# Designing a minibinder for an archaeal THUMP domain

The target is the THUMP domain of a probable tRNA sulfurtransferase from Halobacterium salinarum.

Target sequence: GRAADAAADTFGVVSASPAVSVAPDLDAISDALAAAARAHYDGGAFAVDARRAGTHDFDSHDVNRVGGDAVWAAVEDDFQPVVDLDDPDITFFVEVRDAEAFVFLTH

Starting binder: GKPSPLSEIYSRRYEEALEAFQAFAKENGLDMTIEELEAEMEIIDDFINDYAFGIEIDPAEAEKVLELLKKRRAQ

Modelled complex:
Amino acid sequence: GRAADAAADTFGVVSASPAVSVAPDLDAISDALAAAARAHYDGGAFAVDARRAGTHDFDSHDVNRVGGDAVWAAVEDDFQPVVDLDDPDITFFVEVRDAEAFVFLTH
Amino acid sequence: GKPSPLSEIYSRRYEEALEAFQAFAKENGLDMTIEELEAEMEIIDDFINDYAFGIEIDPAEAEKVLELLKKRRAQ
């Protein structure tokens, strides 16, 4: 569960949040993404990028779609959110494992 | 609730990624429908996400995914 820490160390200049650990289910992940968006989204292009290891009753596309909707809903009243999967200004990362999921972001 | 622009964008990129993998698999002797590929998401998930996010696909990794699919279907 240290992928976000390692990535931030590697880049050196990239702003990353500490990882937040939640239950590995869509509801818990969505709530964490909404909270991260409310705390860190500042208007611009975003993406949600989920990767999954292990066995779950959902796939990474489900997380990207449901999680993206959660981010959008969290910020749409205060911003005009824009999605860009190729070159986002901020990416909300989700790493889903057997017993936990991690939510973090980079700029 | 109403569909967000995000949901539409992800769905479109997801469909494009599935079609790209389908074409790749067919060129390499594995003819699968989109529905059949969606049932094998456990195996193809990384390809689909890399393609959807515009990440360059490593041909060697794509071939490994294809071989795993061939093994699974042979059983």

All structures and shifts in binding described here are computational predictions, not experimental observations.

## Trial 1

What does glutamate in place of Asn49 do in the binder's second helix?

Result: The change is predicted to be tolerated, with no gain. Neither version has a reliable placement on the target, so there are no contacts to compare. The starting design remains the current lead.

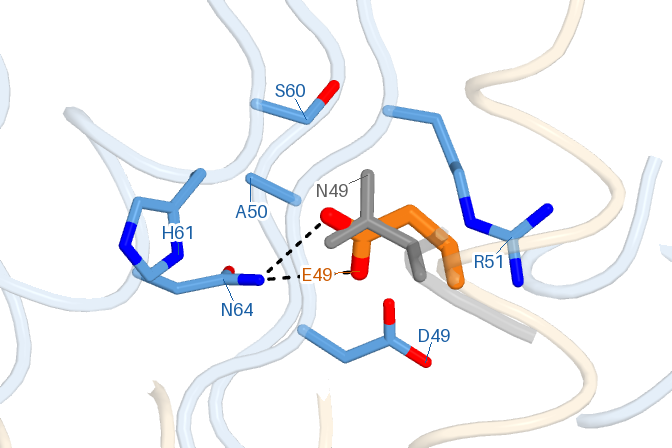
Glutamate (orange) in place of binder Asn49 (gray), with target residues including Asp49, Ser60 and Asn64 in blue. Dashes in these pictures mark polar contacts in a single prediction; the text goes by what most predictions agree on, which may be fewer bonds.

## Trial 2

How does the binder's first helix respond to glutamate in place of Tyr10?

Result: The modelled interaction stays about the same. Trading an aromatic ring for a negative charge leaves the binding mode uncertain, and the change is dropped.

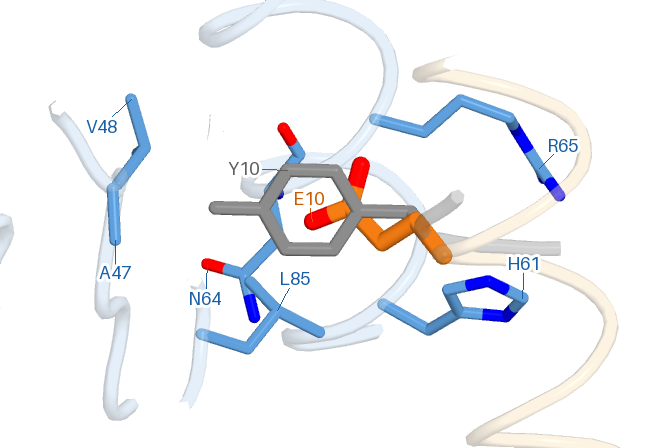
Glutamate in place of binder Tyr10, shown with target Val48, Asn64, Arg65 and Leu85.

## Trial 3

What about histidine in place of Asp45, in the binder's second helix?

Result: The modelled interaction gets weaker. A small acid gives way to a larger, mostly neutral ring, but without a dependable model of either complex, the cause is unclear. Asp45 stays.

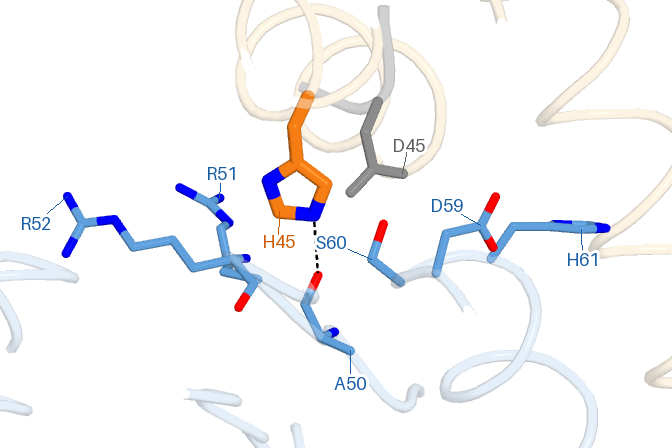
Histidine in place of binder Asp45, shown with target Arg52, Asp59 and Ser60.

## Trial 4

What happens with serine in place of Tyr14, in the binder's first helix?

Result: This is predicted to be damaging, so Tyr14 stays. No trustworthy contacts are available to explain it, though serine's smaller packing surface could play a part.

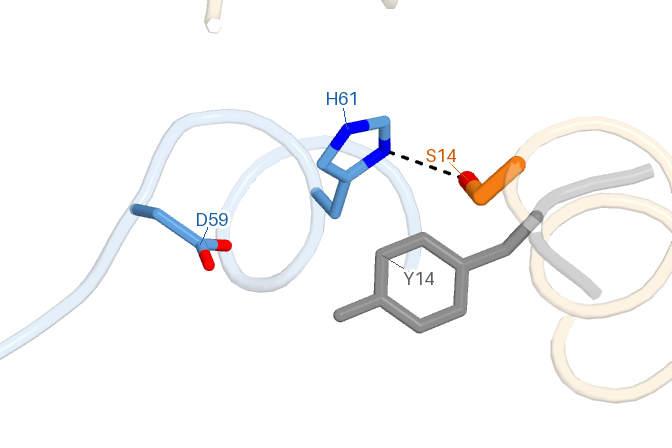
Serine in place of binder Tyr14, shown with target Asp59 and His61.

## Trial 5

Does arginine in place of the binder's Asp50 make a difference?

Result: Predicted binding is essentially unchanged. Reversing this charge on the second helix still yields no clear docking arrangement, and the starting design remains the current lead.

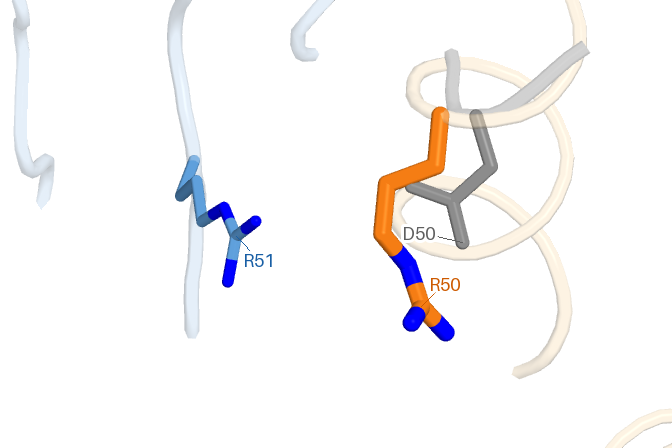
Arginine in place of binder Asp50, shown with target Arg51.

## Trial 6

What if the binder has glutamate in place of Ile9 and methionine in place of Phe53?

Result: The modelled interaction gets much stronger, and this becomes the current lead. The binder now takes up a defined position. Its Glu9, on the first helix, rests against target Val83 and Leu85, while its Met53, on the second, lies against Asp49 in a target strand.

Glutamate's methylene groups can meet hydrophobic residues while its charged tip stays in water, and flexible methionine may fit where a rigid ring cannot. Because the changes arrive together, neither can take the credit alone.

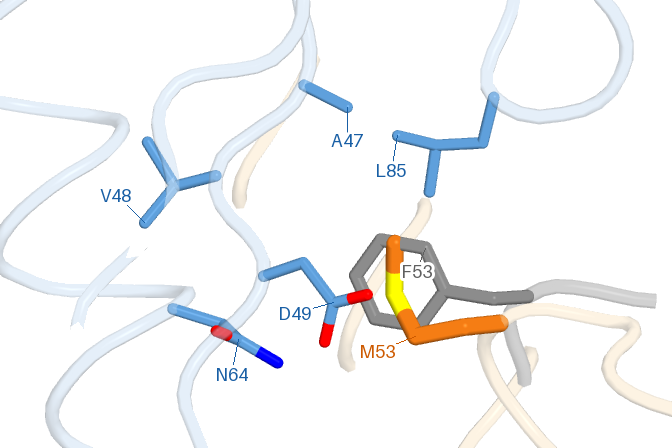
Methionine in place of binder Phe53, shown with target Ala47, Val48 and Asp49.

## Trial 7

How does the binder fare with asparagine in place of Tyr10, aspartate in place of Asn49 and threonine in place of Met53?

Result: The combination is predicted to be severely damaging and is discarded. In the current lead, binder Tyr10 hydrogen-bonds to the backbone of target Val48 and touches target Asn64, Arg65 and Leu85. Binder Asn49 hydrogen-bonds to the target's Asp49, Asn64 and Ala50 backbone, and binder Met53 also meets target Asp49.

After the changes, the binder has no clear placement. Aspartate at position 49 would remove a hydrogen-bond donor and put a negative charge beside target Asp49, a plausible cause that this trial does not isolate.

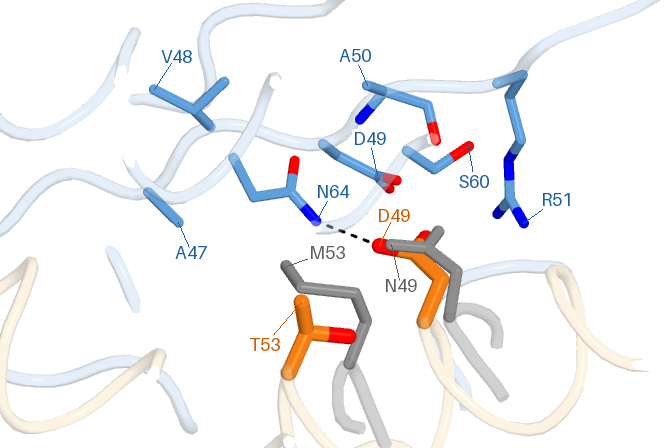
Aspartate in place of binder Asn49 and threonine in place of Met53, shown with target Asp49, Ala50 and Asn64.

## Trial 8

What is the effect of asparagine in place of Glu42, in the binder's second helix?

Result: The change is predicted to be advantageous and joins the current lead. Glu42 only grazes target Arg52, whereas Asn42 hydrogen-bonds to it. Nearby, binder Asp46 gains contact with target Arg51, and binder Asp45 no longer sits against the similarly charged target Asp59. The shorter side chain may let the helix settle with less repulsion.

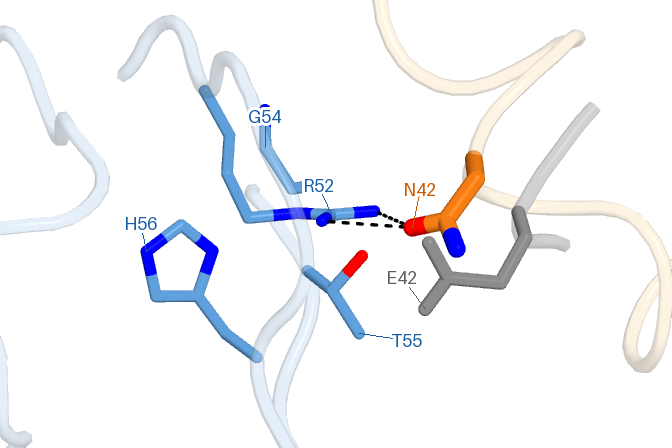
Asparagine in place of binder Glu42, shown with target Arg52, Thr55 and His56.

## Trial 9

What comes of giving the binder glutamine in place of Tyr10, glutamate in place of Ser11 and phenylalanine in place of Tyr14?

Result: The modelled interaction holds roughly level, and the current lead stands. Gln10 keeps contact with target Asn64 but loses target Leu85 and the bond to the Val48 backbone. Glu11 hydrogen-bonds to target His61, which serine hardly reaches, and Phe14 leans on that histidine as tyrosine does.

Elsewhere, binder Ser7 gains a hydrogen bond to target Asp69, some packing is lost, and binder Asp45 again approaches target Asp59. Gains and losses may cancel.

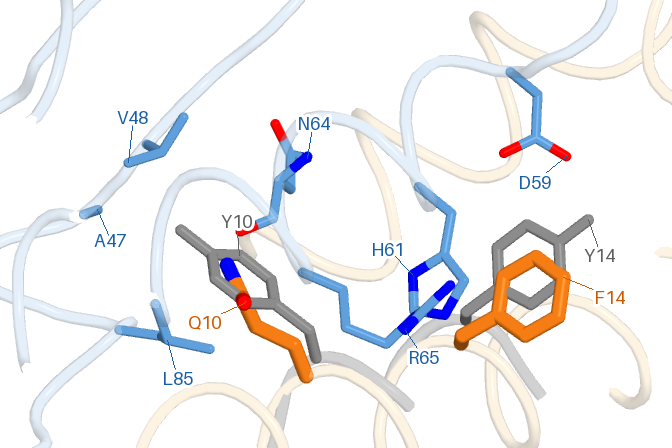
Glutamine in place of binder Tyr10 and phenylalanine in place of Tyr14, shown with target Val48, His61, Asn64 and Leu85.

## Trial 10

What does phenylalanine in place of the binder's Tyr14 do by itself?

Result: It is predicted to be tolerated, without improving on the current lead, and is not kept. Either ring sits against target His61, suggesting that tyrosine's hydroxyl contributes little here.

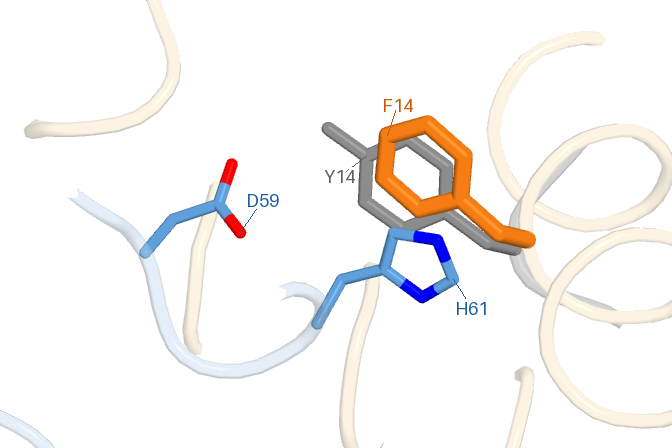
Phenylalanine in place of binder Tyr14, shown with target Asp59 and His61.

## Trial 11

How about a binder with glycine in place of Ser7, glutamine in place of Glu8 and aspartate in place of Asn42?

Result: The modelled interaction gets stronger, and all three changes enter the current lead. The contacts do not explain why. On the first helix, position 7 only brushes target Arg65 and Asp69 before and after, and position 8 has no lasting partner on the target. Asp42 even gives up the hydrogen bond to target Arg52, although their opposite charges may still attract.

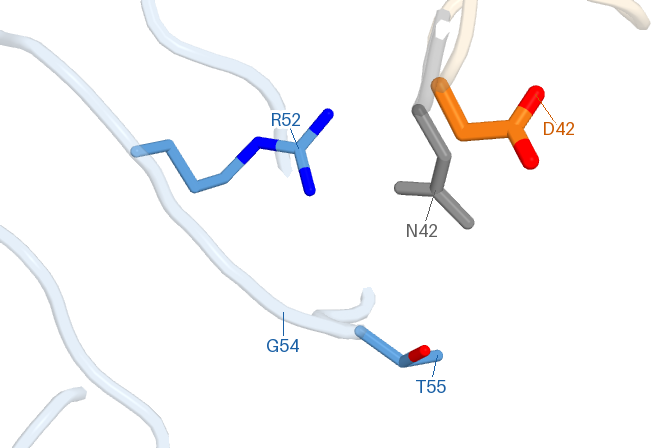
Aspartate in place of binder Asn42, shown with target Arg52, Gly54 and Thr55.

## Trial 12

What happens to the binder with methionine in place of Ser4, glutamine in place of Tyr10 and arginine in place of Asp50?

Result: The modelled interaction gets far weaker, and the set is dropped. In the current lead, the binder's loop residue Ser4 hydrogen-bonds to target Asp69 through both backbone and side chain, and touches target Trp72. Binder Tyr10 bonds to the target's Val48 backbone, and binder Asp50 forms a salt bridge with target Arg51. The altered binder cannot be placed reliably.

Methionine lacks serine's hydroxyl, and arginine would face another positive charge. Since Gln10 is tolerated within trial 9, these two are the likelier causes. Arginine's neutral showing in trial 5 comes from a design with no established placement to lose.

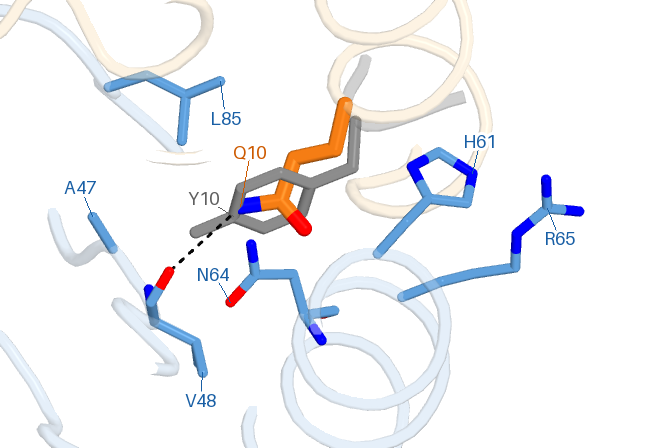
Glutamine in place of binder Tyr10, shown with target Val48, Asn64, Arg65 and Leu85.

## Trial 13

What does valine in place of Arg13 do in the binder's first helix?

Result: The change is predicted to be highly damaging, so Arg13 stays. Arginine lies along target Leu85 and forms a salt bridge with target Asp86. Valine keeps the Leu85 contact but cannot pair with the acid, and the second helix also loses packing against target Ser60 and Asp49. The missing salt bridge probably matters most, though valine's poorer fit in helices may add to the cost.

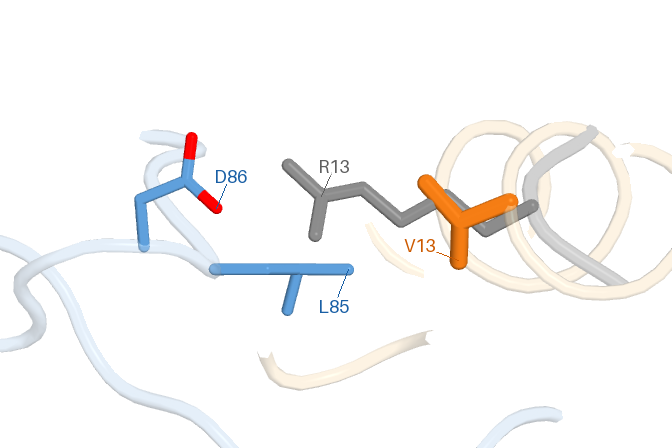
Valine in place of binder Arg13, shown with target Leu85 and Asp86.

## Trial 14

How does aspartate in place of the binder's Tyr10 compare?

Result: It is predicted to be tolerated, and the current lead is unchanged. Asp10 still touches target Asn64, but loses the bond to the target's Val48 backbone and the contacts with Arg65 and Leu85. Tyrosine's extensive contacts apparently bring little net benefit, or attraction between aspartate and target Arg65 makes up for them.

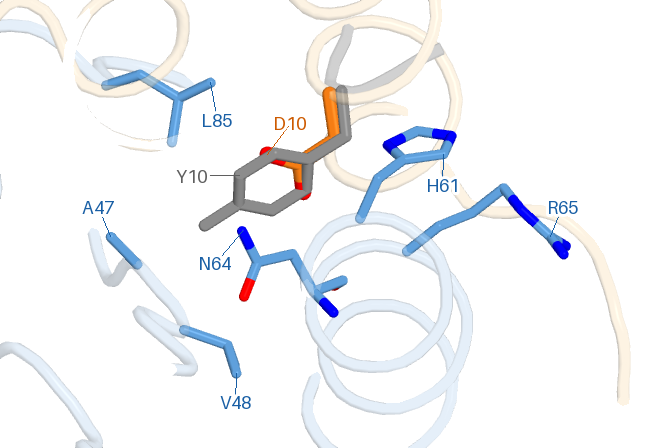
Aspartate in place of binder Tyr10, shown with target Val48, Asn64, Arg65 and Leu85.

## Trial 15

What if the binder carries asparagine in place of Tyr14 and glutamine in place of Asp42?

Result: Predicted binding hardly moves, and neither change is kept. Asn14 preserves the contact with target His61. Gln42 reaches further than aspartate, hydrogen-bonding to the target's Arg52 and His56 backbone. Such bonds may gain little because they replace bonds to water, or the two changes may offset each other.

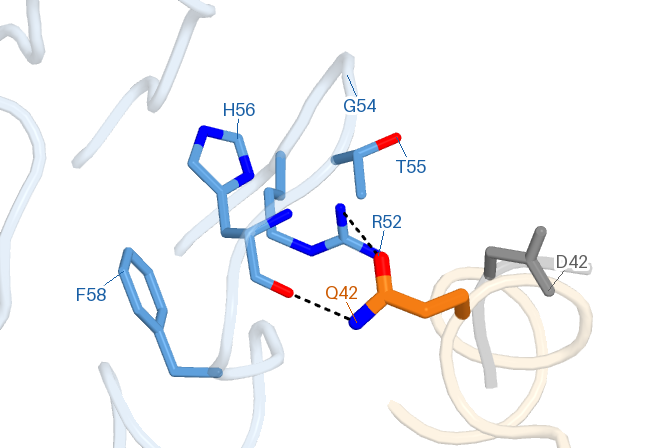
Glutamine in place of binder Asp42, shown with target Arg52, His56 and Phe58.

## Trial 16

What is the effect of histidine in place of the binder's Tyr10?

Result: The modelled interaction gets weaker, and Tyr10 stays. Histidine keeps the bond to the target's Val48 backbone and touches Val48, Asn64 and Leu85, but no longer Arg65. Binder Leu6 also trades target Leu85 for Gly68. Aspartate loses the Arg65 contact without a predicted penalty, so that loss alone is a poor explanation; a shift in how the binder sits may contribute.

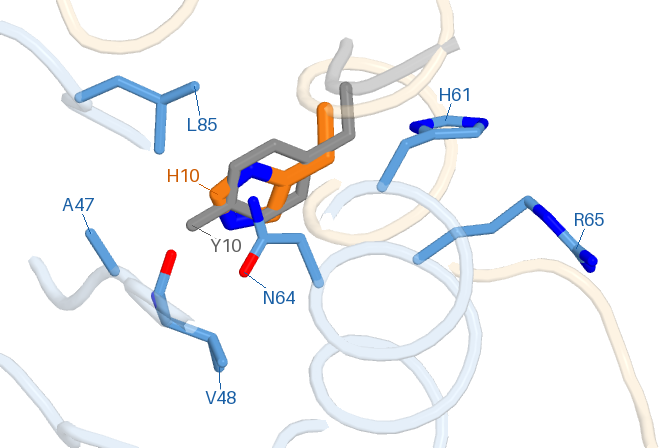
Histidine in place of binder Tyr10, shown with target Val48, Asn64, Arg65 and Leu85.

## The best design

The best design comes from trial 11 and differs from the start by Gly7, Gln8, Glu9, Asp42 and Met53. Its predicted interaction is far stronger than the starting binder's, with moderate confidence in the modelled interface.

Final binder: GKPSPLGQEYSRRYEEALEAFQAFAKENGLDMTIEELEAEMDIIDDFINDYAMGIEIDPAEAEKVLELLKKRRAQ

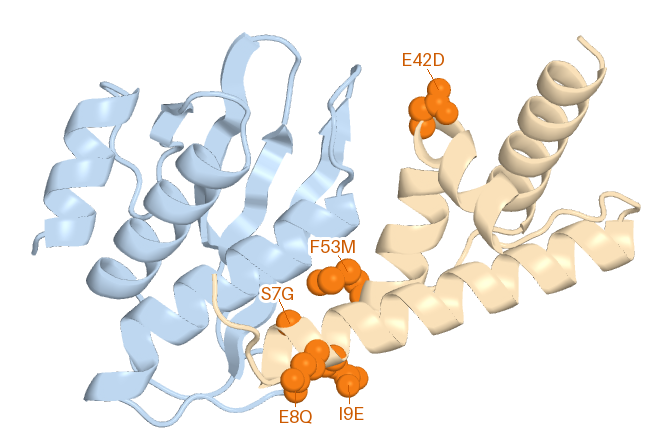
The final complex, with the target pale blue, the binder pale orange and side chains that differ from the start as orange spheres.

## What this target wants from a binder

On the binder's first helix, the predictions favor a long, positive side chain at position 13, able to lie along target Leu85 and reach Asp86. They also favor Glu9 paired with the second helix's Met53, both flexible enough to pack against the target. Binder Pro5 and Leu6 provide hydrophobic contact around target Trp72, though neither is varied.

The modelled polar contacts favor a small hydrogen-bond donor at binder position 4 for target Asp69, a neutral amide at 49 for target Asp49 and Asn64, and acids at 45 and 50 for target Arg52 and Arg51. This evidence is less direct, resting on combined changes or uncertain placements.

Binder positions 10, 14 and 42 accept several side chains, and extra contacts there do not guarantee a predicted gain. The predictions argue against valine at 13, histidine at 10 and, in the starting design, histidine at 45 or serine at 14. More tentatively, they discourage glutamate at 42, an acid facing target Asp49 and a positive charge facing target Arg51.